A binder at this site had to cover exposed leucine and aromatic side chains while accommodating the glutamates and backbone polar groups among them. Burying nonpolar surface is favorable, but a polar group stripped of water needs a new partner. The target was a limonene-1,2-epoxide hydrolase domain-containing protein from Novosphingobium, and the binder was a nanobody, numbered sequentially along its chain. All structures and binding outcomes were predictions, not measurements.

Target: MPSPSETVCAFLARWEKPGDLYAAFDDYFTPETVWENVGWATTVGADEANALNRGYEEALGMTAIRVENLAVAEVGNKVLTERIDHIIGKDGEAMISPHVMGIFEVEDGRITAWRDYFDTRTYAPPE

Starting nanobody: QVQLVESGGGLVQAGGSLRLSCAASGFTLRGLISAWFRRAPGKEREFVAAILPGDVHTFYTDSVKGRFTISRDHAKNTVSLQMNSLRPEDTAVYYCATFDPRKITFYWGQGTRVTVSA

A model of the two together, with the target as the first chain:
Amino acid sequence: MPSPSETVCAFLARWEKPGDLYAAFDDYFTPETVWENVGWATTVGADEANALNRGYEEALGMTAIRVENLAVAEVGNKVLTERIDHIIGKDGEAMISPHVMGIFEVEDGRITAWRDYFDTRTYAPPE
Amino acid sequence: QVQLVESGGGLVQAGGSLRLSCAASGFTLRGLISAWFRRAPGKEREFVAAILPGDVHTFYTDSVKGRFTISRDHAKNTVSLQMNSLRPEDTAVYYCATFDPRKITFYWGQGTRVTVSA
């Protein structure tokens, strides 16, 4: 049985291969998994998560996400990550590379809850 | 009623310029992703350009880089596409689109035709 951190790192590594991101969400999520992009979007289950991901693919021309893990810590069934998520375009180059802090909750090799925190000023201008 | 309405299309000779505009009504573009797509005769719809909510980050398909510029005017609630150095292969119906990630929803305009003659 992989550790919680091994589960999360394997999940994130799946995003780099074009076309594999959607299957990764299907494989690692449960039907009840809450993915919270804090201050941005919240989804429940893989179908909603992948609808959001398809929205980004269509809206931006995203093809993959290459994750650079800066730090990973495991506390019980929780995994804390400091990441740079390189959003890869159709030319194979990074379009934008947000710095993200994430908390994952893992049970039985599946992600049951996940919260990402990032600087929304890049994505949502001040009112 | 939520609506996107494109304007500014027309006939132009190769090497010329056009500016497309897209007015949003019933919602604000602020905080959303705006994009332009196009459909050439006999081809699938393709991504052209996008602008992120902060208006700092823009993205372009390779064939239009350096020639097209996407921008937004929040006072007018519009997104624009400045198209320079136009080529016959830019001939298409151009669609304005906006993606709201909080609702996981796209809004689409009706399209405006651009024809570039040799």
């Amino acid at each position: 049985m992989p550790s919680p951190s091994e589960t999360v790192c394997a999940f994130l590594a799946r995003w780099e291969k074009p076309g594999d991101l959607y299957a990764a969400f299907d494989d690692y999520f449960t039907p009840e998994t809450v993915w919270e992009n804090v201050g941005w979007a919240t989804t429940v289950g893989a179908d909603e998560a992948n609808a959001l991901n398809r929205g980004y693919e269509e809206a931006l021309g995203m093809t993959a996400i290459r994750v650079e893990n800066l730090a990973v810590a495991e506390v019980g069934n929780k995994v804390l990550t400091e990441r740079i998520d390189h959003i890869i375009g159709k030319d194979g180059e990074a379009m934008i590379s947000p710095h993200v802090m994430g908390i994952f909750e893992v049970e039985d090799g599946r992600i049951t809850a996940w919260r990402d925190y990032f600087d929304t000023r890049t994505y949502a201008p001040p009112e | 009623q939520v609506q996107l309405v494109e304007s500014g299309g027309g006939l132009v000779q190769a090497g010329g310029s056009l500016r497309l505009s897209c007015a949003a009504s019933g919602f604000t573009l602020r905080g959303l992703i705006s994009a332009w797509f196009r459909r050439a005769p006999g081809k699938e719809r393709e991504f052209v350009a996008a602008i992120l909510p902060g208006d700092v980050h823009t993205f372009y398909t390779d064939s239009v880089k350096g020639r097209f510029t996407i921008s937004r005017d929040h006072a007018k609630n519009t997104v624009s596409l400045q198209m320079n150095s136009l080529r016959p292969e830019d001939t298409a119906v151009y669609y304005c689109a906006t993606f709201d990630p909080r609702k996981i929803t796209f809004y689409w305009g009706q399209g405006t035709r651009v024809t570039v003659s040799a």

In the starting model, CDR3 lay against the target helix bearing Tyr56, while CDR2 reached target Leu60, Ile96 and Tyr123. Each mutant was made from and compared with the working design, the best so far.

The first mutant combined A50W, L52A and G54L in CDR2. Binder Ala50 and Leu52 had rested on target Leu60, the latter also on Tyr123, while binder Gly54 grazed target Thr122 through Pro125. Computed binding went down sharply, and no reliable pose emerged. Crowding by tryptophan or lost leucine packing were plausible but inseparable causes.

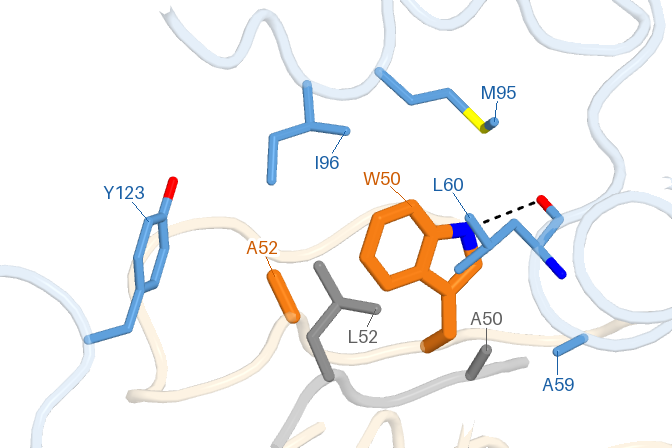
A50W and L52A near target Leu60 and Tyr123, with old side chains gray, new ones orange and target residues blue. Each close-up shows one of several predicted models, with close polar atoms joined by dashes; some don't hold up in repeat predictions, and the text doesn't count them.

P53G removed a CDR2 proline that had lain against target Trp40, Tyr123 and Ala124. Computed binding was essentially unchanged, and proline stayed. Glycine only brushed target Tyr123 and Pro125, and binder Arg30 left Pro125, suggesting that this packing was dispensable or that backbone freedom compensated.

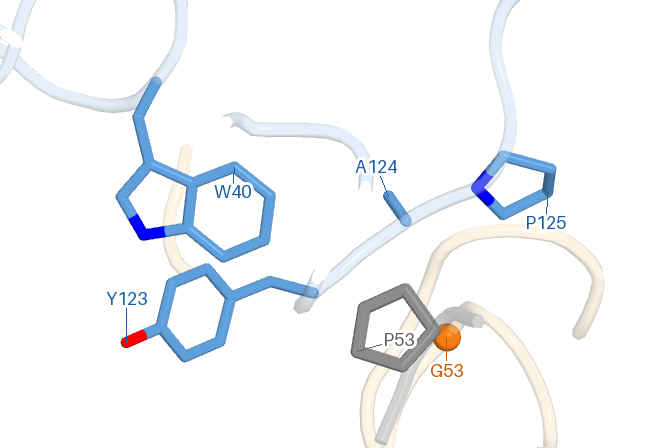
P53G beside target Trp40, Tyr123, Ala124 and Pro125.

A50S added a hydroxyl to the CDR2 alanine touching target Leu60. The modelled interface improved, and the mutation was kept. Ser50 hydrogen-bonded to the backbone of target Ala59, probably supplying a polar partner without much bulk. Binder Pro53 also gained contact with target Pro125, while binder Arg30 lost it and binder Leu52 left target Tyr123.

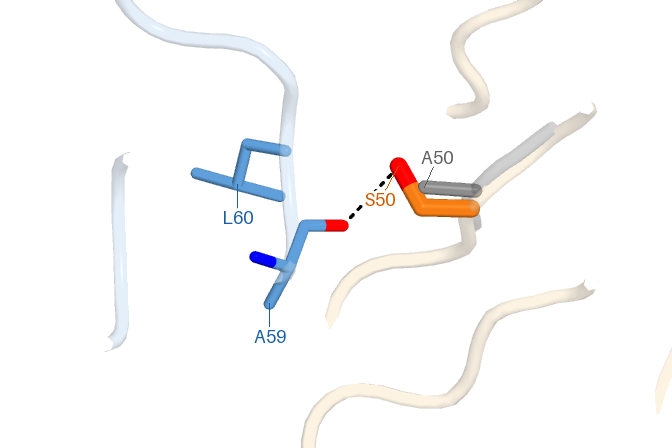
A50S beside target Ala59 and Leu60.

F59I in CDR2 came with F99V and P101K in CDR3. Phe59 had covered target Leu60, Met95 and Ile96; Phe99, target Leu52, Gly55, Tyr56 and Ala59; and Pro101, target Trp40 and Tyr56. The modelled interface deteriorated greatly, leaving no dependable pose. Shrinking both rings and introducing a charge may each have harmed nonpolar packing.

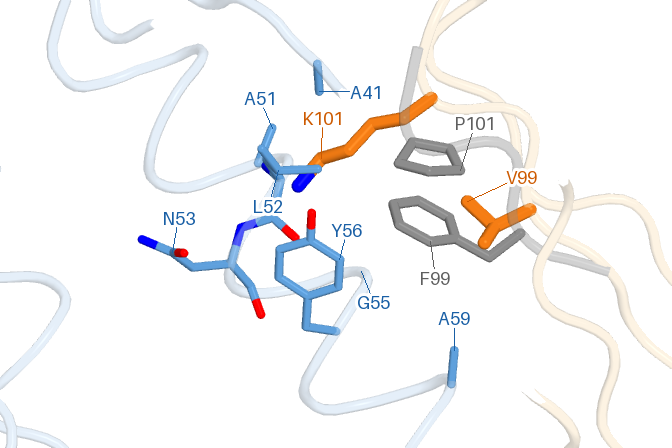
P101K and F99V overlaid on the earlier pose, near target Leu52 and Tyr56.

F99A alone trimmed the CDR3 ring lying across target Leu52, Gly55, Tyr56 and Ala59. Computed binding went far down, and the nanobody could not be placed reliably. A helical glycine leaves a shallow hollow that a ring can fill, and a methyl group probably fell short.

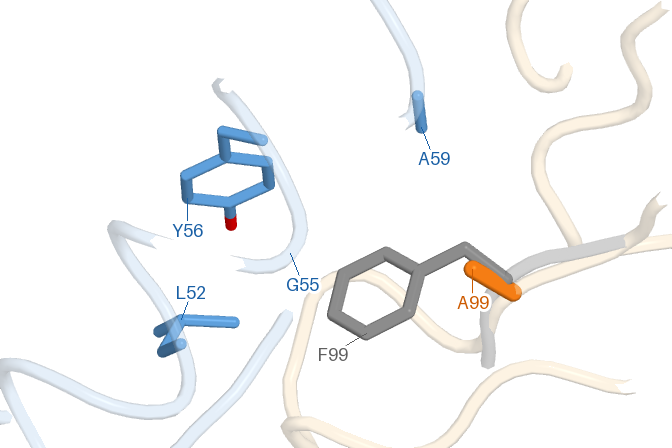
F99A overlaid on the earlier pose, near target Gly55 and Tyr56.

Another mutant joined I33W in CDR1 to F59V and P101I. Ile33 had touched target Tyr56 and Leu60, Phe59 the target patch around Met95, and Pro101 target Trp40 and Tyr56. Severe deterioration of the modelled interface followed. Without a trustworthy pose, a shape mismatch was only an inference, though keeping the side chains hydrophobic had not sufficed.

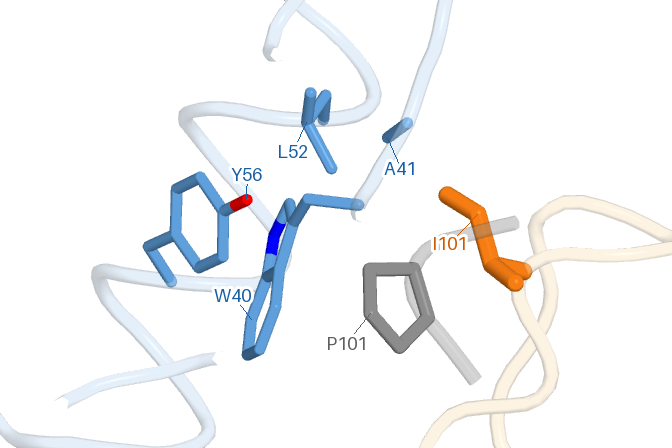
P101I overlaid on the earlier pose, near target Trp40 and Tyr56.

F106R replaced the CDR3 phenylalanine resting on target Gly55, Glu58 and Ala59. Computed binding went down steeply, with no credible pose. Arginine could in principle have paired with Glu58, but this spot apparently needed nonpolar cover more than an opposite charge.

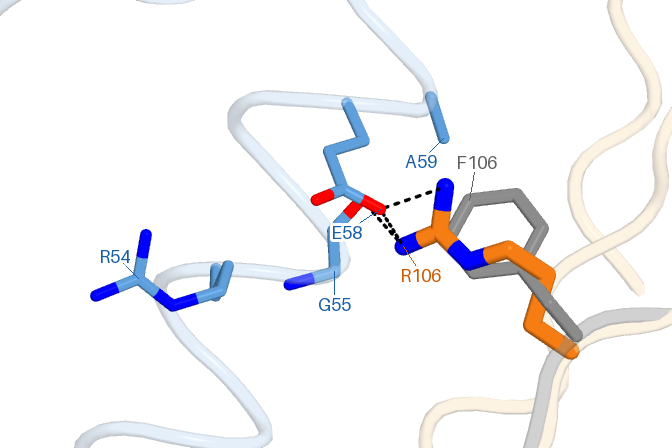
F106R beside target Arg54, Gly55, Glu58 and Ala59.

With the working design still carrying only A50S, G31E placed a carboxylate where a CDR1 glycine had grazed target Pro125. The modelled interface deteriorated. Glu31 merely brushed target Trp40, although binder Arg30 regained Pro125. Repulsion from the target's acidic C-terminus was one possible cause.

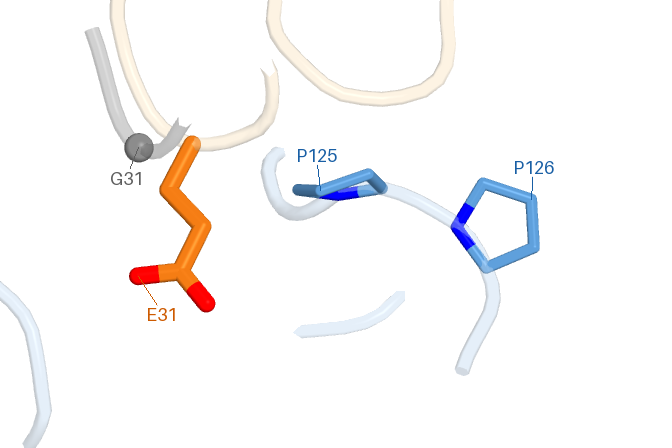
G31E beside target Pro125 and Pro126.

G31S gave the same glycine, at the edge of target Pro125, a small neutral side chain. Computed binding went up, and serine entered the working design. Ser31 lay against target Glu127 and hydrogen-bonded to it, which likely explained the gain.

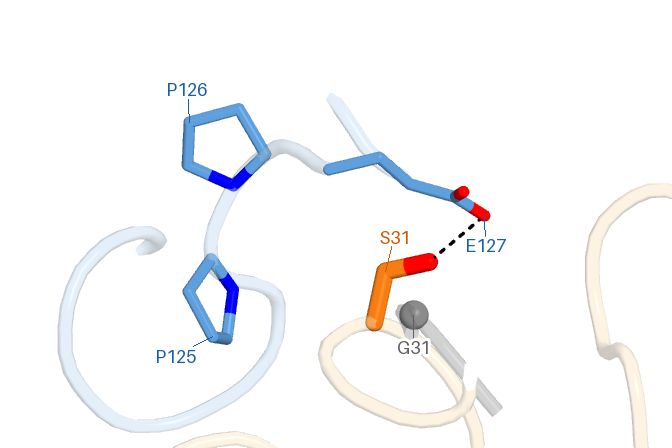
G31S beside target Pro125, Pro126 and Glu127.

S31N exchanged that hydroxyl, the partner of target Glu127, for an amide. This sent computed binding down, so serine stayed. Asn31 missed Glu127 and only skimmed target Pro125, on which binder Pro53 no longer rested. The larger group probably had unsuitable geometry for the hydrogen bond.

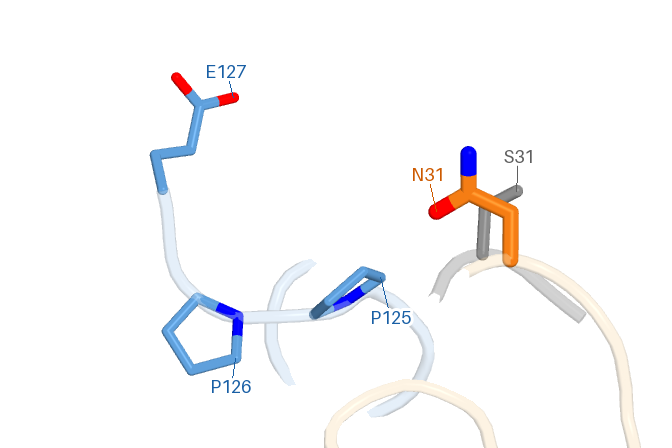
S31N beside target Pro125, Pro126 and Glu127.

P53G was then made with Ser31 and Ser50 present, the proline now touching target Tyr123 and Pro125. The modelled interface improved, and glycine was adopted. Its backbone hydrogen-bonded to that of Tyr123, perhaps through added flexibility. Binder Arg30 replaced Ser31 against target Glu127, and binder Ile33 reached target Ala59. The effect of this mutation thus depended on its background.

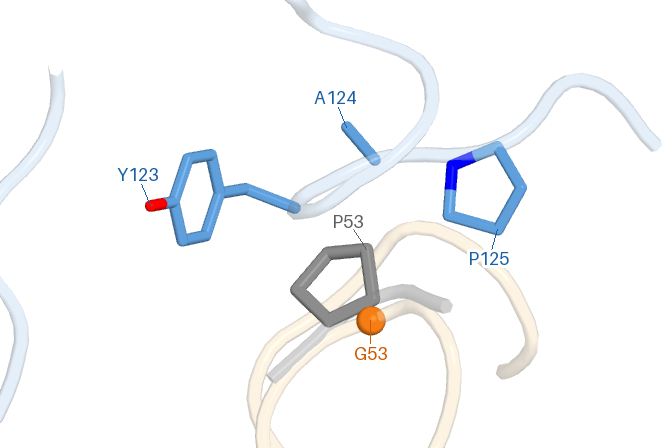
P53G beside target Tyr123, Ala124 and Pro125.

L52I and H57I in CDR2 accompanied F106M in CDR3. Binder Leu52 had contacted target Leu60 and Ile96; His57, target Ile96 and Tyr123; and Phe106, target Gly55, Glu58 and Ala59. Computed binding held about level, and none was kept. Ile52 moved to target Trp40 and Tyr123, Ile57 retained the histidine's partners, and Met106 retained Glu58 and Ala59, apparently an even trade.

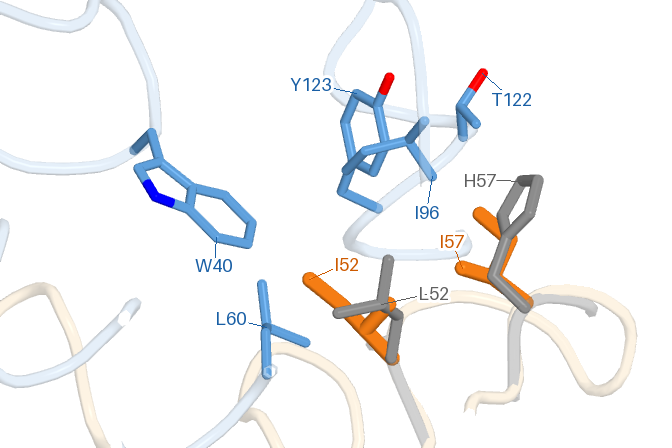
H57I and L52I among target Trp40, Leu60, Ile96 and Tyr123.

F59L, P101L and R102K were made together. Binder Phe59 had covered target Leu60 and Met95, while CDR3 Pro101 and Arg102 met target Trp40, the proline also touching Tyr56. The modelled interface deteriorated drastically, and no convincing pose remained. Charge and hydrophobic character were preserved, so altered side-chain or loop shape was the likelier cause.

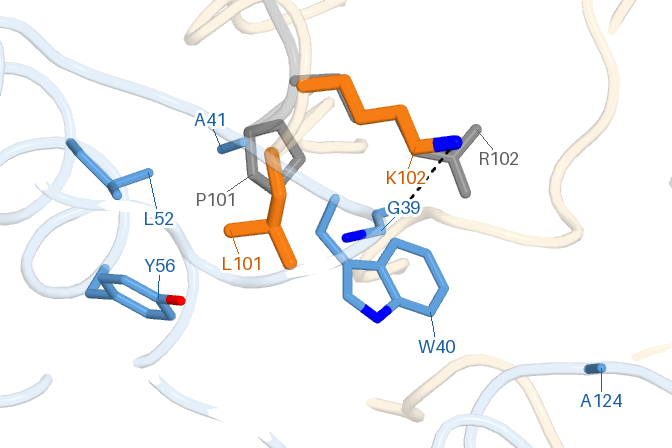
P101L and R102K overlaid on the earlier pose, near target Trp40 and Tyr56.

L32S in CDR1 was combined with L52I and F106M. Leu32 had no stable target contact, binder Leu52 touched target Leu60 and Ile96, and Phe106 covered target Gly55, Glu58 and Ala59. Computed binding went up, and all three were kept. Ser32 likewise lacked a steady partner, Ile52 met target Leu60 and Tyr123, and Met106 lay on Glu58 and Ala59. Binder Gly53 lost its hydrogen bond, His57 left target Tyr123, and Pro101 left target Tyr56. These contacts did not explain the gain, and no single mutation could be credited.

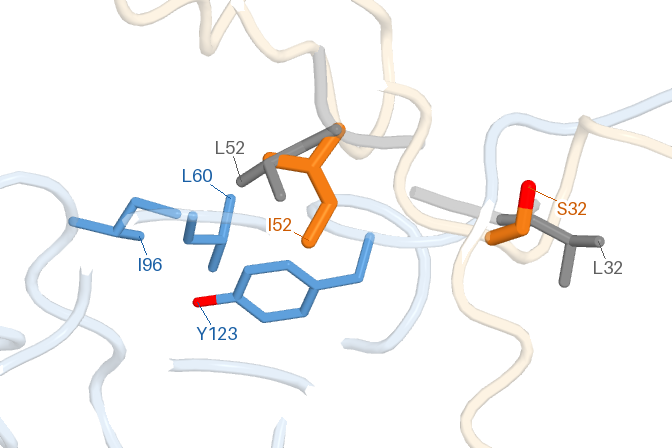
L52I and L32S, shown with target Leu60, Ile96 and Tyr123.

F99Q substituted a flexible amide for the CDR3 ring on target Leu52, Gly55 and Tyr56. Computed binding went down heavily, without a reliable pose, and phenylalanine stayed. Glutamine had more reach than alanine but presumably also lacked the necessary broad nonpolar face.

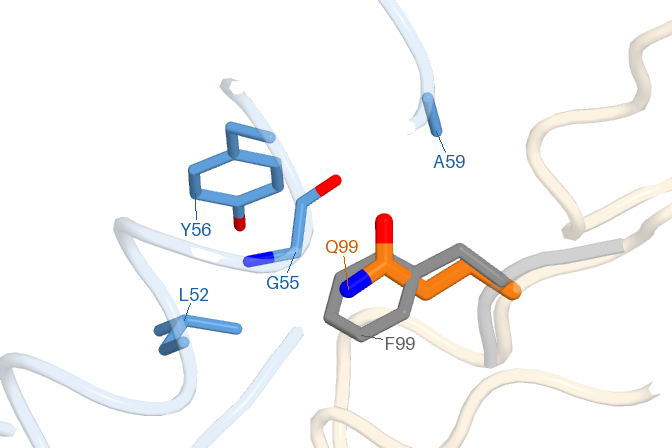
F99Q overlaid on the earlier pose, near target Leu52, Gly55 and Tyr56.

The best design carried G31S, L32S, A50S, L52I, P53G and F106M. Its interface was confidently predicted, with computed binding far above that of the start.

Final nanobody: QVQLVESGGGLVQAGGSLRLSCAASGFTLRSSISAWFRRAPGKEREFVASIIGGDVHTFYTDSVKGRFTISRDHAKNTVSLQMNSLRPEDTAVYYCATFDPRKITMYWGQGTRVTVSA

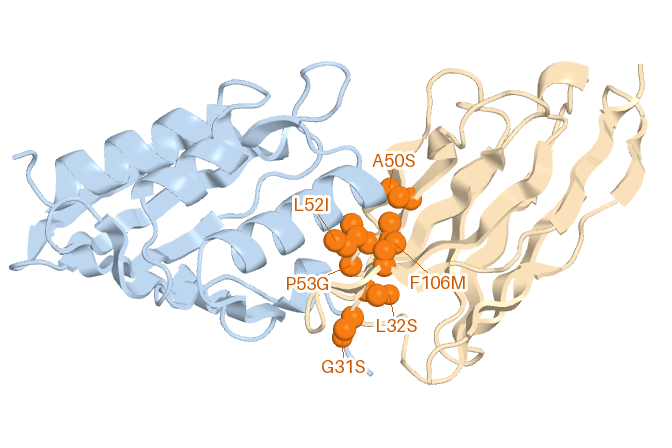
The final complex, with the target pale blue, the binder pale orange and side chains differing from the start as orange spheres.

Overall, the predictions favored closely fitted nonpolar cover for the target helix: aromatic Phe99 over target Gly55 and Tyr56, supported by binder Ile33, Phe37, Ile104 and methionine or phenylalanine at 106. Binder Ile52, His57 and Phe59 together covered target Leu60, Met95, Ile96 and Tyr123, while binder Pro101 met target Trp40. Binder Arg30 and His74 touched the target's tail. Small residues were favored at binder positions 31 and 50 (serine) and, with those present, 53 (glycine), although their hydrogen bonds did not persist in the final model.

The predictions disfavored a small or polar replacement for binder Phe99, arginine at 106, and glutamate or asparagine at 31. Mutants that replaced binder Phe59 and Pro101, or put tryptophan at 33 or 50, also fared poorly, but those warnings rested only on combined mutations.